Biochemist: The target is the bacterial putative septation protein SpoVG: MEVTEVKVFPVQEDRLKAYVTITFDHCFVVRDLKVISGNNGLFVAMPSKKRKDGTYRDMAHPLNNETRQMIESKVLEEYQKEIQKKL

The starting antibody Fv is: VH: EVQLVQSGAEVKKPGSSVKVSCKASGGTLKFFIVSWVRQAPGQGLEWMGAINPLFGTANYAQKFQGRVTITADESTSTAYMELSSLRSEDTAVYYCARGGYGPQGSTYWGQGTLVTVSS VL: NFMLTQPHSVSESPGKTVTISCTRSSGNIGDNNVQWYQQRPGSAPTTVIYENSKRASGVPDRFSGSIDSSSNSASLTISGLKTEDEADYYCQSWDSSTKARIFGGGTKLTVL

In silico complex, binder last:
């Protein structure tokens, strides 16, 4: 399974840096990922819904750490490229 | 897996400055907060400050404000900490620490750099 | 900044269970995630627990972390103690207002 496209839409907020759409194998799209500035640096939040108790449940997510890190790496690299275009 | 390799031990005189380097191999620094933490002999861990290398922004503990400068060079995947106006109480092991992927991912530590301040 | 208070030392016999506490002085322990680091003599710290309760890669499942809002504290629990667990242990969190990492004072674990 391969990430074949990453679209990054930067925003001007303190913690939320961008909305992201990814495409797998040219044939499957996941929307509403986010680039977040956290205590350890940037990370990628999966698309999620806010539950009634104020917690979030992911609508789509990787099933292992290897896949999570691959998605995060590709998204963050594309985020850097996108913010450098504005310079 | 990323490794953080720090520059070697240094012996400094009071009033001088020291600059410690922290190089990432097997990974990058650019998306992660890099902290500097020191440990005086027989003492606990003391946070000095951190840098966000992507934005080039650093913040420092109040105790070190004005004496510490933290920088990063993305081309070499290296972070630096410079401490000026050294005193004997600055004798410590200085560590760099990088965050990991994920919301609060695991922290990776450098091997430490002993800085000895003596006349 | 708030403080994180740990006991100075704890000791216990091999095979037994020890719990190291980490009490937050102000604000809520649940406001920011808690990490635990192990430091053996002469070595750099290594991560044992991150995000309150997640074990770092390679850490045995006899290590566990938790938080308790009623006592405003975090705990590192080590079951089945081994002599190799003898080390200093530090808890750590963040102060969101200053973006500082806050370390506990450290606990020396002796395995007798």
């Amino acid at each position: 399974m391969e990430v074949t496209e990453v679209k990054v839409f930067p925003v001007q907020e303190d913690r939320l840096k961008a909305y992201v759409t990814i495409t797998f194998d040219h044939c499957f799209v996941v929307r509403d990922l986010k680039v977040i500035s956290g205590n350890n640096g940037l990370f990628v939040a999966m698309p999620s819904k806010k539950r009634k108790d104020g917690t979030y449940r992911d609508m789509a997510h990787p099933l292992n750490n290897e896949t999570r890190q691959m998605i995060e790496s590709k998204v963050l690299e594309e985020y850097q490229k996108e913010i450098q275009k504005k310079l | 897996e990323v490794q953080l390799v720090q520059s070697g031990a240094e012996v400094k005189k009071p009033g001088s400055s020291v600059k410690v380097s922290c190089k990432a191999s097997g990974g990058t620094l650019k998306f992660f907060i890099v902290s500097w933490v020191r440990q005086a002999p027989g003492q606990g861990l003391e946070w000095m400050g951190a840098i966000n290398p992507l934005f080039g922004t650093a913040n420092y503990a109040q105790k070190f404000q004005g004496r510490v400068t933290i920088t990063a060079d993305e081309s070499t995947s290296t972070a630096y900490m410079e401490l000026s106006s050294l005193r004997s109480e600055d004798t410590a092991v200085y560590y760099c620490a990088r965050g990991g992927y994920g919301p609060q991912g695991s922290t990776y530590w450098g091997q430490g750099t002993l800085v000895t301040v003596s006349s | 900044n708030f403080m994180l208070t740990q006991p100075h030392s704890v000791s216990e016999s091999p095979g037994k269970t020890v719990t190291i506490s980490c009490t937050r002085s102000s604000g809520n322990i649940g406001d920011n995630n808690v990490q635990w680091y192990q430091q053996r003599p002469g070595s750099a710290p290594t991560t044992v627990i991150y995000e309150n309760s997640k074990r770092a890669s390679g850490v045995p499942d006899r290590f566990s972390g938790s938080i308790d809002s009623s006592s405003n504290s975090a705990s590192l629990t080590i079951s089945g103690l081994k002599t190799e667990d003898e080390a200093d242990y530090y808890c750590q969190s963040w102060d969101s207002s200053t973006k500082a990492r806050i370390f506990g004072g450290g606990t020396k674990l002796t395995v007798l």

How does it sit?

Structural biologist: Every structure and outcome here is computed, not measured. Numbering is sequential along each chain; H: and L: mark the antibody's heavy and light chains, and unprefixed residues are the target's.

H:F31, H:L54 and H:Y101 rest on a helical surface spanning Q69 to I83. H:I33, L:W94, L:R101 and part of CDR-H3 surround the loop of N39, N40 and G41.

Biochemist: In the first trial, does H:F55I + H:Q104V tighten or loosen the modelled complex?

Structural biologist: It loosens it. H:F55 in CDR-H2 lies against K17, and H:Q104 in CDR-H3 against N39. Shorter side chains may not reach, but the variant has no reliable pose, and neither mutation is isolated.

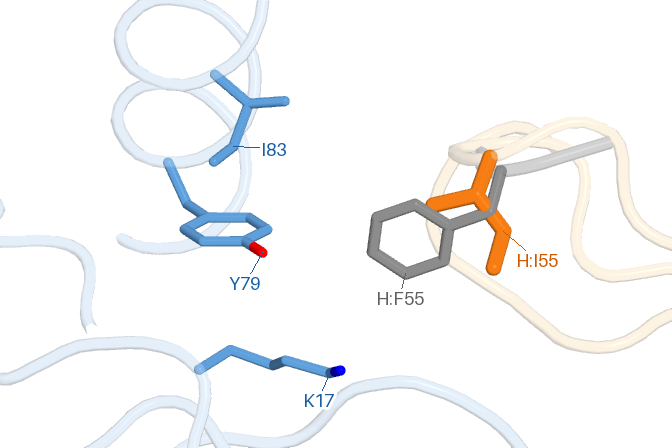
H:F55I near K17, Y79 and I83, with the old side chain gray, the new one orange and target residues blue. These views use one predicted model apiece and draw its polar contacts as dashes; the description keeps to bonds found in a majority of the models.

Biochemist: Does H:F31L + H:L54V improve complementarity?

Structural biologist: No, predicted binding worsens. H:F31 in CDR-H1 covers L76, E77 and Q80, while H:L54 in CDR-H2 meets Y79, Q80 and I83. Shrinking both probably buries less of the helix, though the new placement is uncertain.

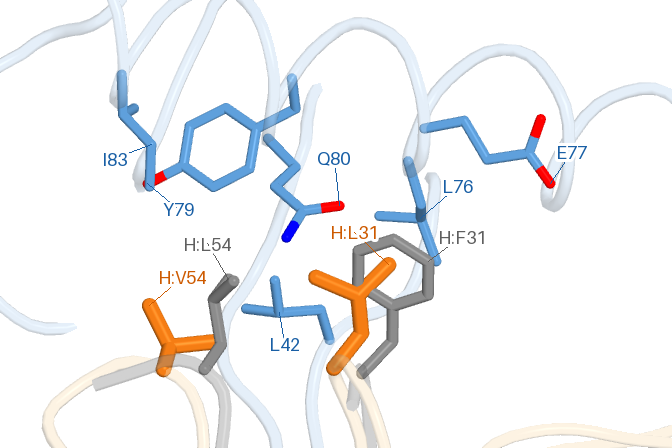
H:F31L + H:L54V overlaid on the earlier pose, near L76, E77, Y79, Q80 and I83.

Biochemist: Does H:I33F + H:G99E compromise binding relative to the incumbent, our best design so far?

Structural biologist: Yes, in the prediction. H:I33 in CDR-H1 nestles against N40 and G41, and H:G99 in CDR-H3 grazes N40. No dependable pose emerges; added bulk or charge may disturb that loop.

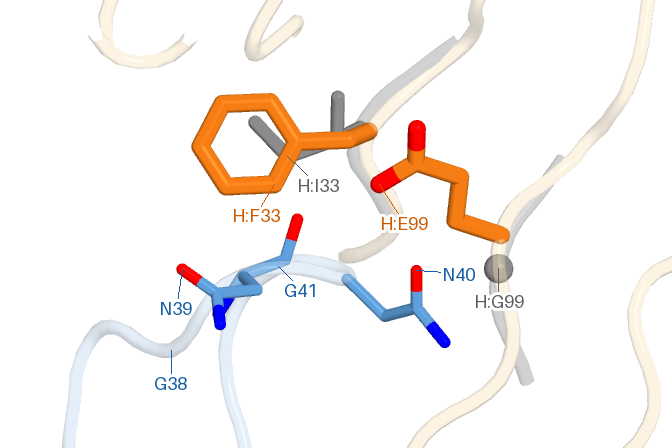
H:I33F + H:G99E overlaid on the earlier pose, beside G38 through G41.

Biochemist: Would the antibody bind better or worse after H:F32N?

Structural biologist: Worse, the model suggests. This CDR-H1 ring only brushes N40 and G41, and the variant cannot be placed reliably, so contacts explain little.

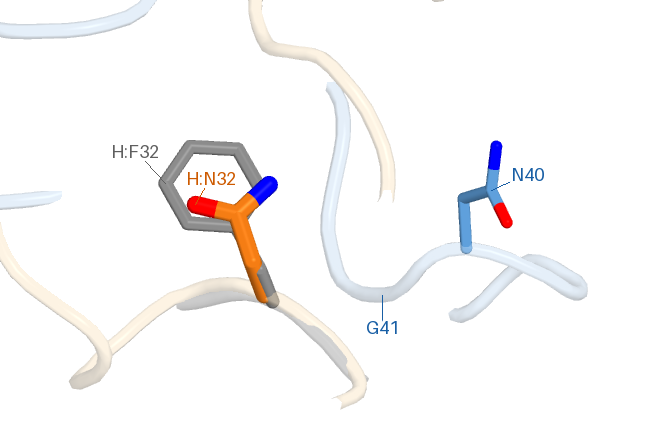
H:F32N overlaid on the earlier pose, beside N40 and G41.

Biochemist: Tell me if H:I33A compromises binding.

Structural biologist: Yes, predicted binding suffers. Alanine could keep the backbone hydrogen bond to N40 but would offer less packing against the loop. That is inference, since the pose is unresolved.

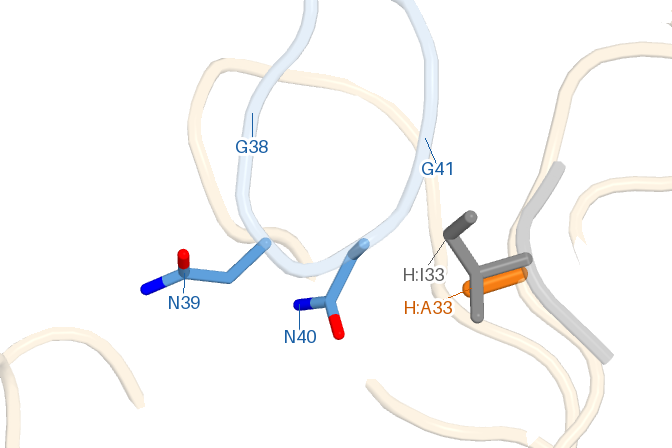
H:I33A beside G38 through G41.

Biochemist: Does H:L54Y + L:R101K tighten or loosen the modelled complex?

Structural biologist: It loosens it, leaving no clear pose. Tyrosine may crowd leucine's place on the helix, or lysine may miss the hydrogen bond that L:R101 in CDR-L3 makes to N40.

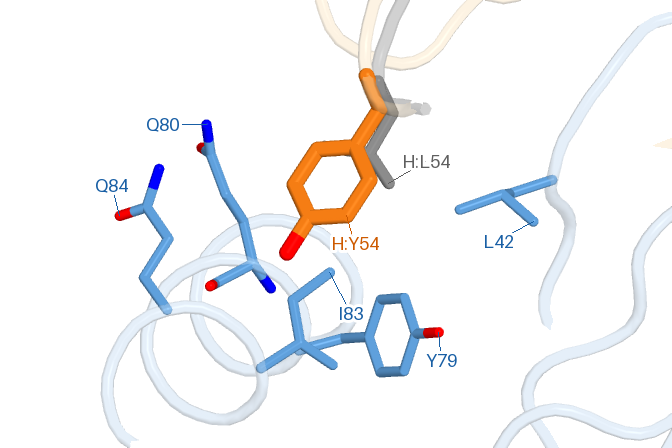
H:L54Y overlaid on the earlier pose, near Y79, Q80 and I83.

Biochemist: Does L:W94S improve the fit?

Structural biologist: No, computed binding worsens. This CDR-L3 tryptophan lies against N39 and N40. The variant's contacts are uncertain, but serine presumably covers too little.

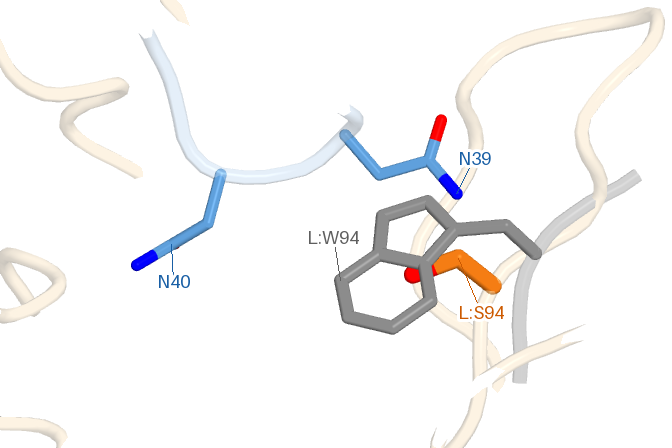
L:W94S beside N39 and N40.

Biochemist: Does L:W94F compromise binding relative to the incumbent?

Structural biologist: Yes, it is predicted to, again without a trustworthy pose. A ring alone seems insufficient beside these asparagines; tryptophan's size or its NH may matter.

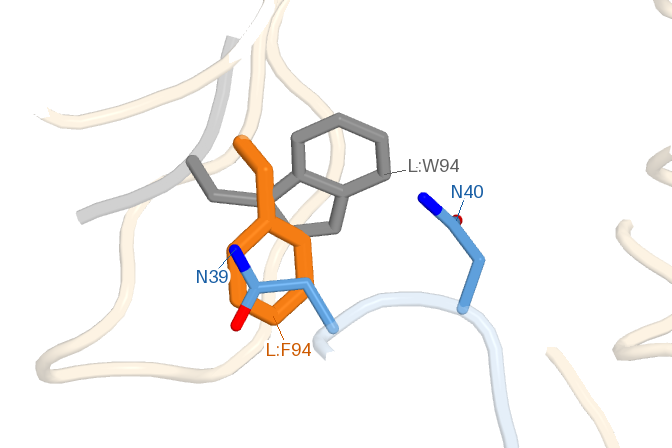
L:W94F beside N39 and N40.

Biochemist: Would binding be better or worse after H:P103G?

Structural biologist: Better in the model, so this replaces the starting design as incumbent. The CDR-H3 position trades packing against F43 for a backbone hydrogen bond to N40, while H:G105 loses its own bond to N40. Glycine's flexibility may let the loop settle more comfortably.

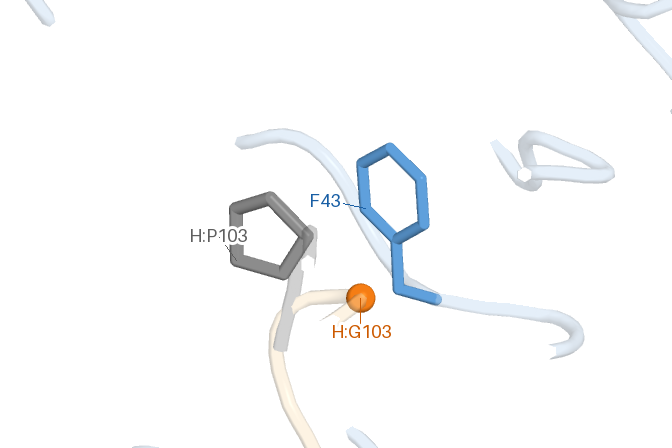
H:P103G beside F43.

Biochemist: Tell me if H:N52L compromises binding.

Structural biologist: It doesn't; it strengthens predicted binding and is kept. In CDR-H2, asparagine skims L42, whereas leucine skims S37, G41 and L42. A nonpolar side chain may suit L42, though such light contacts explain little.

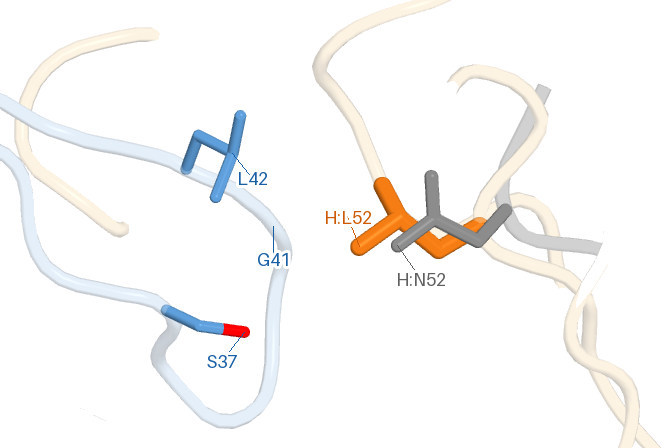
H:N52L near S37, G41 and L42.

Biochemist: Does H:F31N tighten or loosen the modelled complex?

Structural biologist: It loosens it greatly, and no convincing pose remains. In the incumbent, H:F31 pairs its backbone with that of L42 and packs against L42, L76, E77 and Q80. A small polar amide probably cannot replace a ring against those leucines.

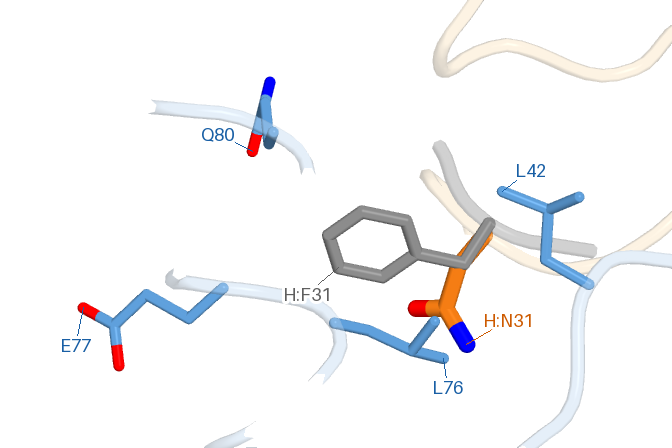
H:F31N near L42, L76, E77 and Q80.

Biochemist: Does H:K30H + H:F32H improve complementarity?

Structural biologist: No, expected binding worsens. The incumbent's H:K30, in CDR-H1, forms a salt bridge with E77 and a hydrogen bond to Q80. Histidine, shorter and mostly neutral, merely grazes Q80. H:H32 keeps the faint loop contacts, while H:Y101 loses its packing against E72. The lost charge is a plausible cause, but it isn't isolated.

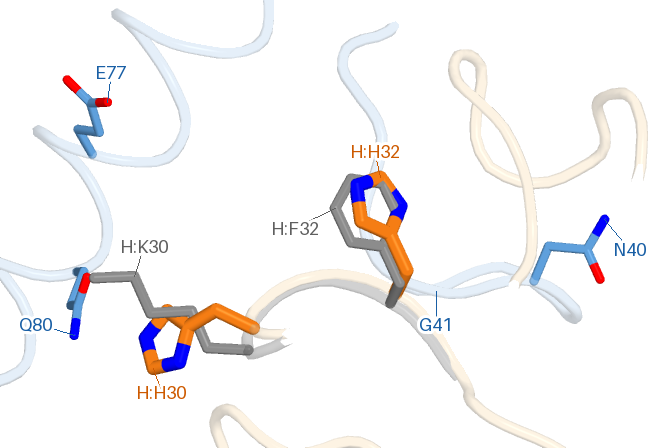
H:K30H + H:F32H near N40, G41, E77 and Q80.

Biochemist: Does H:L54H + H:Y101H compromise binding relative to the incumbent?

Structural biologist: Yes, severely in the prediction, with no settled pose. H:L54 meets Y79 and Q80, and H:Y101 in CDR-H3 covers Q69, E72 and S73. Histidine is more polar than leucine and smaller than tyrosine, so either helical patch could suffer.

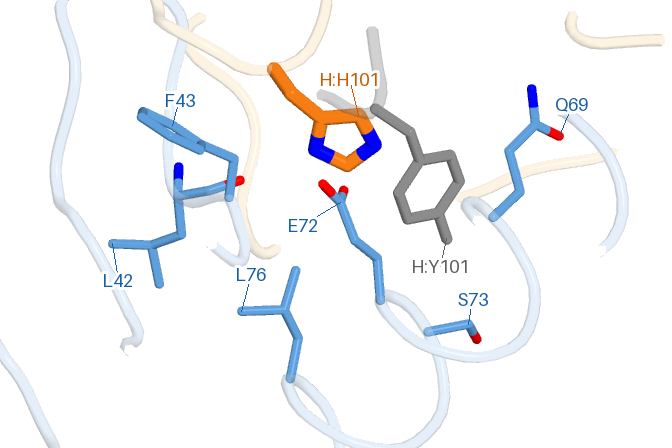
H:Y101H overlaid on the earlier pose, near Q69, E72 and S73.

Biochemist: Would the antibody bind better or worse after L:R101S?

Structural biologist: Worse, by the model. Arginine hydrogen-bonds to N40 and the backbone of N39. Serine, probably too short, makes no lasting contact, and L:W94 also loses its packing against N40.

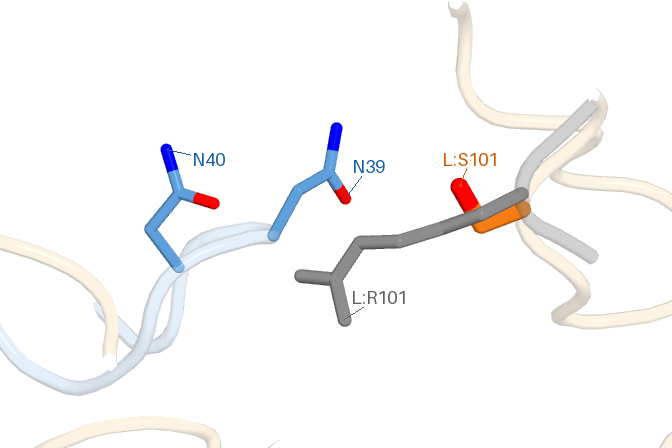
L:R101S beside N39 and N40.

Biochemist: Tell me if H:L54I + H:S106P compromises binding.

Structural biologist: It doesn't; predicted binding strengthens, and both mutations carry forward. Isoleucine keeps Y79 and Q80 and adds L42, while proline in CDR-H3 gives up a faint touch on N40. H:F55 also gains L42, and framework H:E74 hydrogen-bonds to Q80. Better nonpolar packing may outweigh the losses: the backbone bonds from H:G102 to E72 and H:G103 to N40, and the packing of L:W94 against N40. Neither mutation can be credited alone.

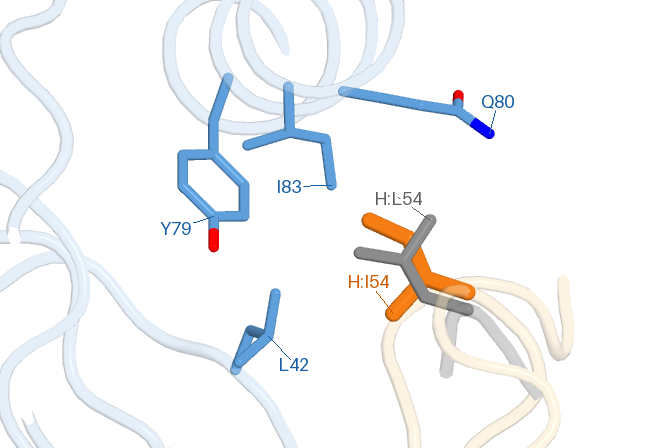
H:L54I near L42, Y79, Q80 and I83.

Biochemist: Does H:I33T + L:W94H tighten or loosen the modelled complex?

Structural biologist: It tightens it, giving a new incumbent. Threonine keeps the N40 contacts and exchanges packing against G41 for hydrogen bonds to the N39 and G41 backbones. Histidine still lies against N39 and now hydrogen-bonds to it. The H:G102 and H:G103 bonds return, and H:Y101 gains packing against S73. Both new side chains seem suited to this polar loop, though their shares are unknown.

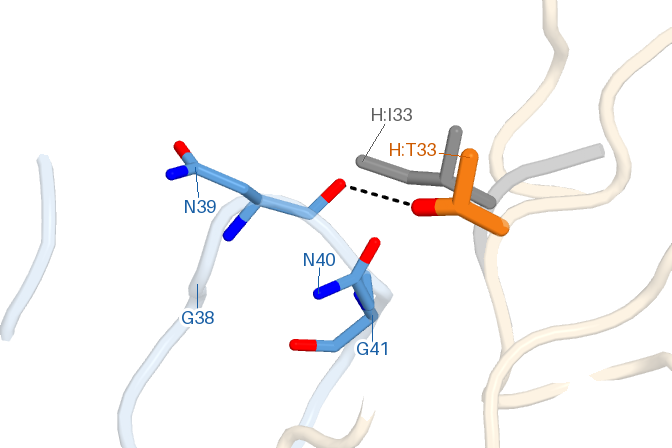
H:I33T beside G38 through G41.

Biochemist: Does H:I54M improve complementarity?

Structural biologist: No, predicted binding worsens, so the incumbent stays. Methionine keeps Y79, Q80 and I83 but loses L42, which isoleucine's shape may fit better.

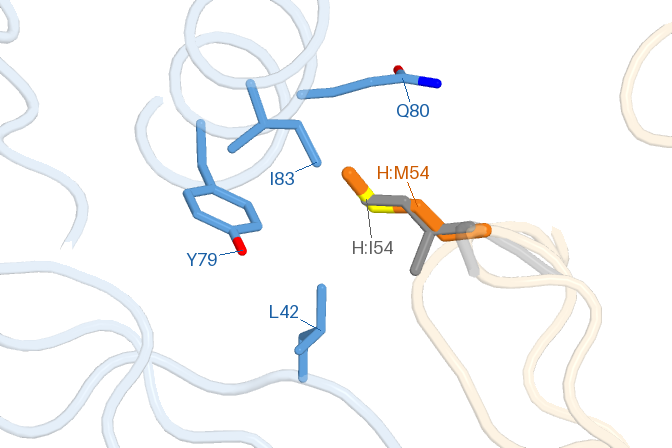
H:I54M near L42, Y79, Q80 and I83.

Biochemist: Which design is best overall?

Structural biologist: The one carrying H:I33T + H:N52L + H:L54I + H:P103G + H:S106P + L:W94H. It has a confidently modelled interface and is predicted to bind far better than the start: VH: EVQLVQSGAEVKKPGSSVKVSCKASGGTLKFFTVSWVRQAPGQGLEWMGAILPIFGTANYAQKFQGRVTITADESTSTAYMELSSLRSEDTAVYYCARGGYGGQGPTYWGQGTLVTVSS VL: NFMLTQPHSVSESPGKTVTISCTRSSGNIGDNNVQWYQQRPGSAPTTVIYENSKRASGVPDRFSGSIDSSSNSASLTISGLKTEDEADYYCQSHDSSTKARIFGGGTKLTVL

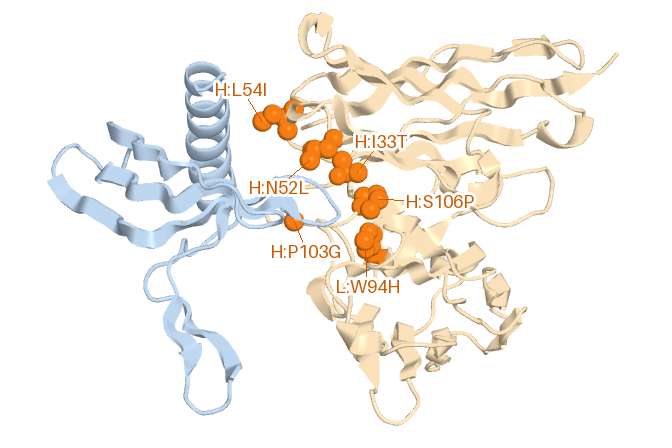
The final complex, with the target pale blue, the binder pale orange and side chains that differ from the start as orange spheres.

Biochemist: What does this target want from a binder?

Structural biologist: Over the helix and L42, the predictions favor broad, largely nonpolar packing: aromatic H:F31, H:F55 and H:Y101, branched H:I54, and H:L52 alongside. Positively charged H:K30 complements E77.

Around N39 to G41, they favor well-placed hydrogen bonds, from compact H:T33, the polar ring of L:H94, long L:R101 and the backbone of flexible H:G103.

Single mutations argue against asparagine at H:31 or H:32, alanine at H:33, methionine at H:54, serine or phenylalanine at L:94, and serine at L:101. Paired mutations suggest, less firmly, avoiding extra bulk at H:33 and H:99 and polar rings at H:54.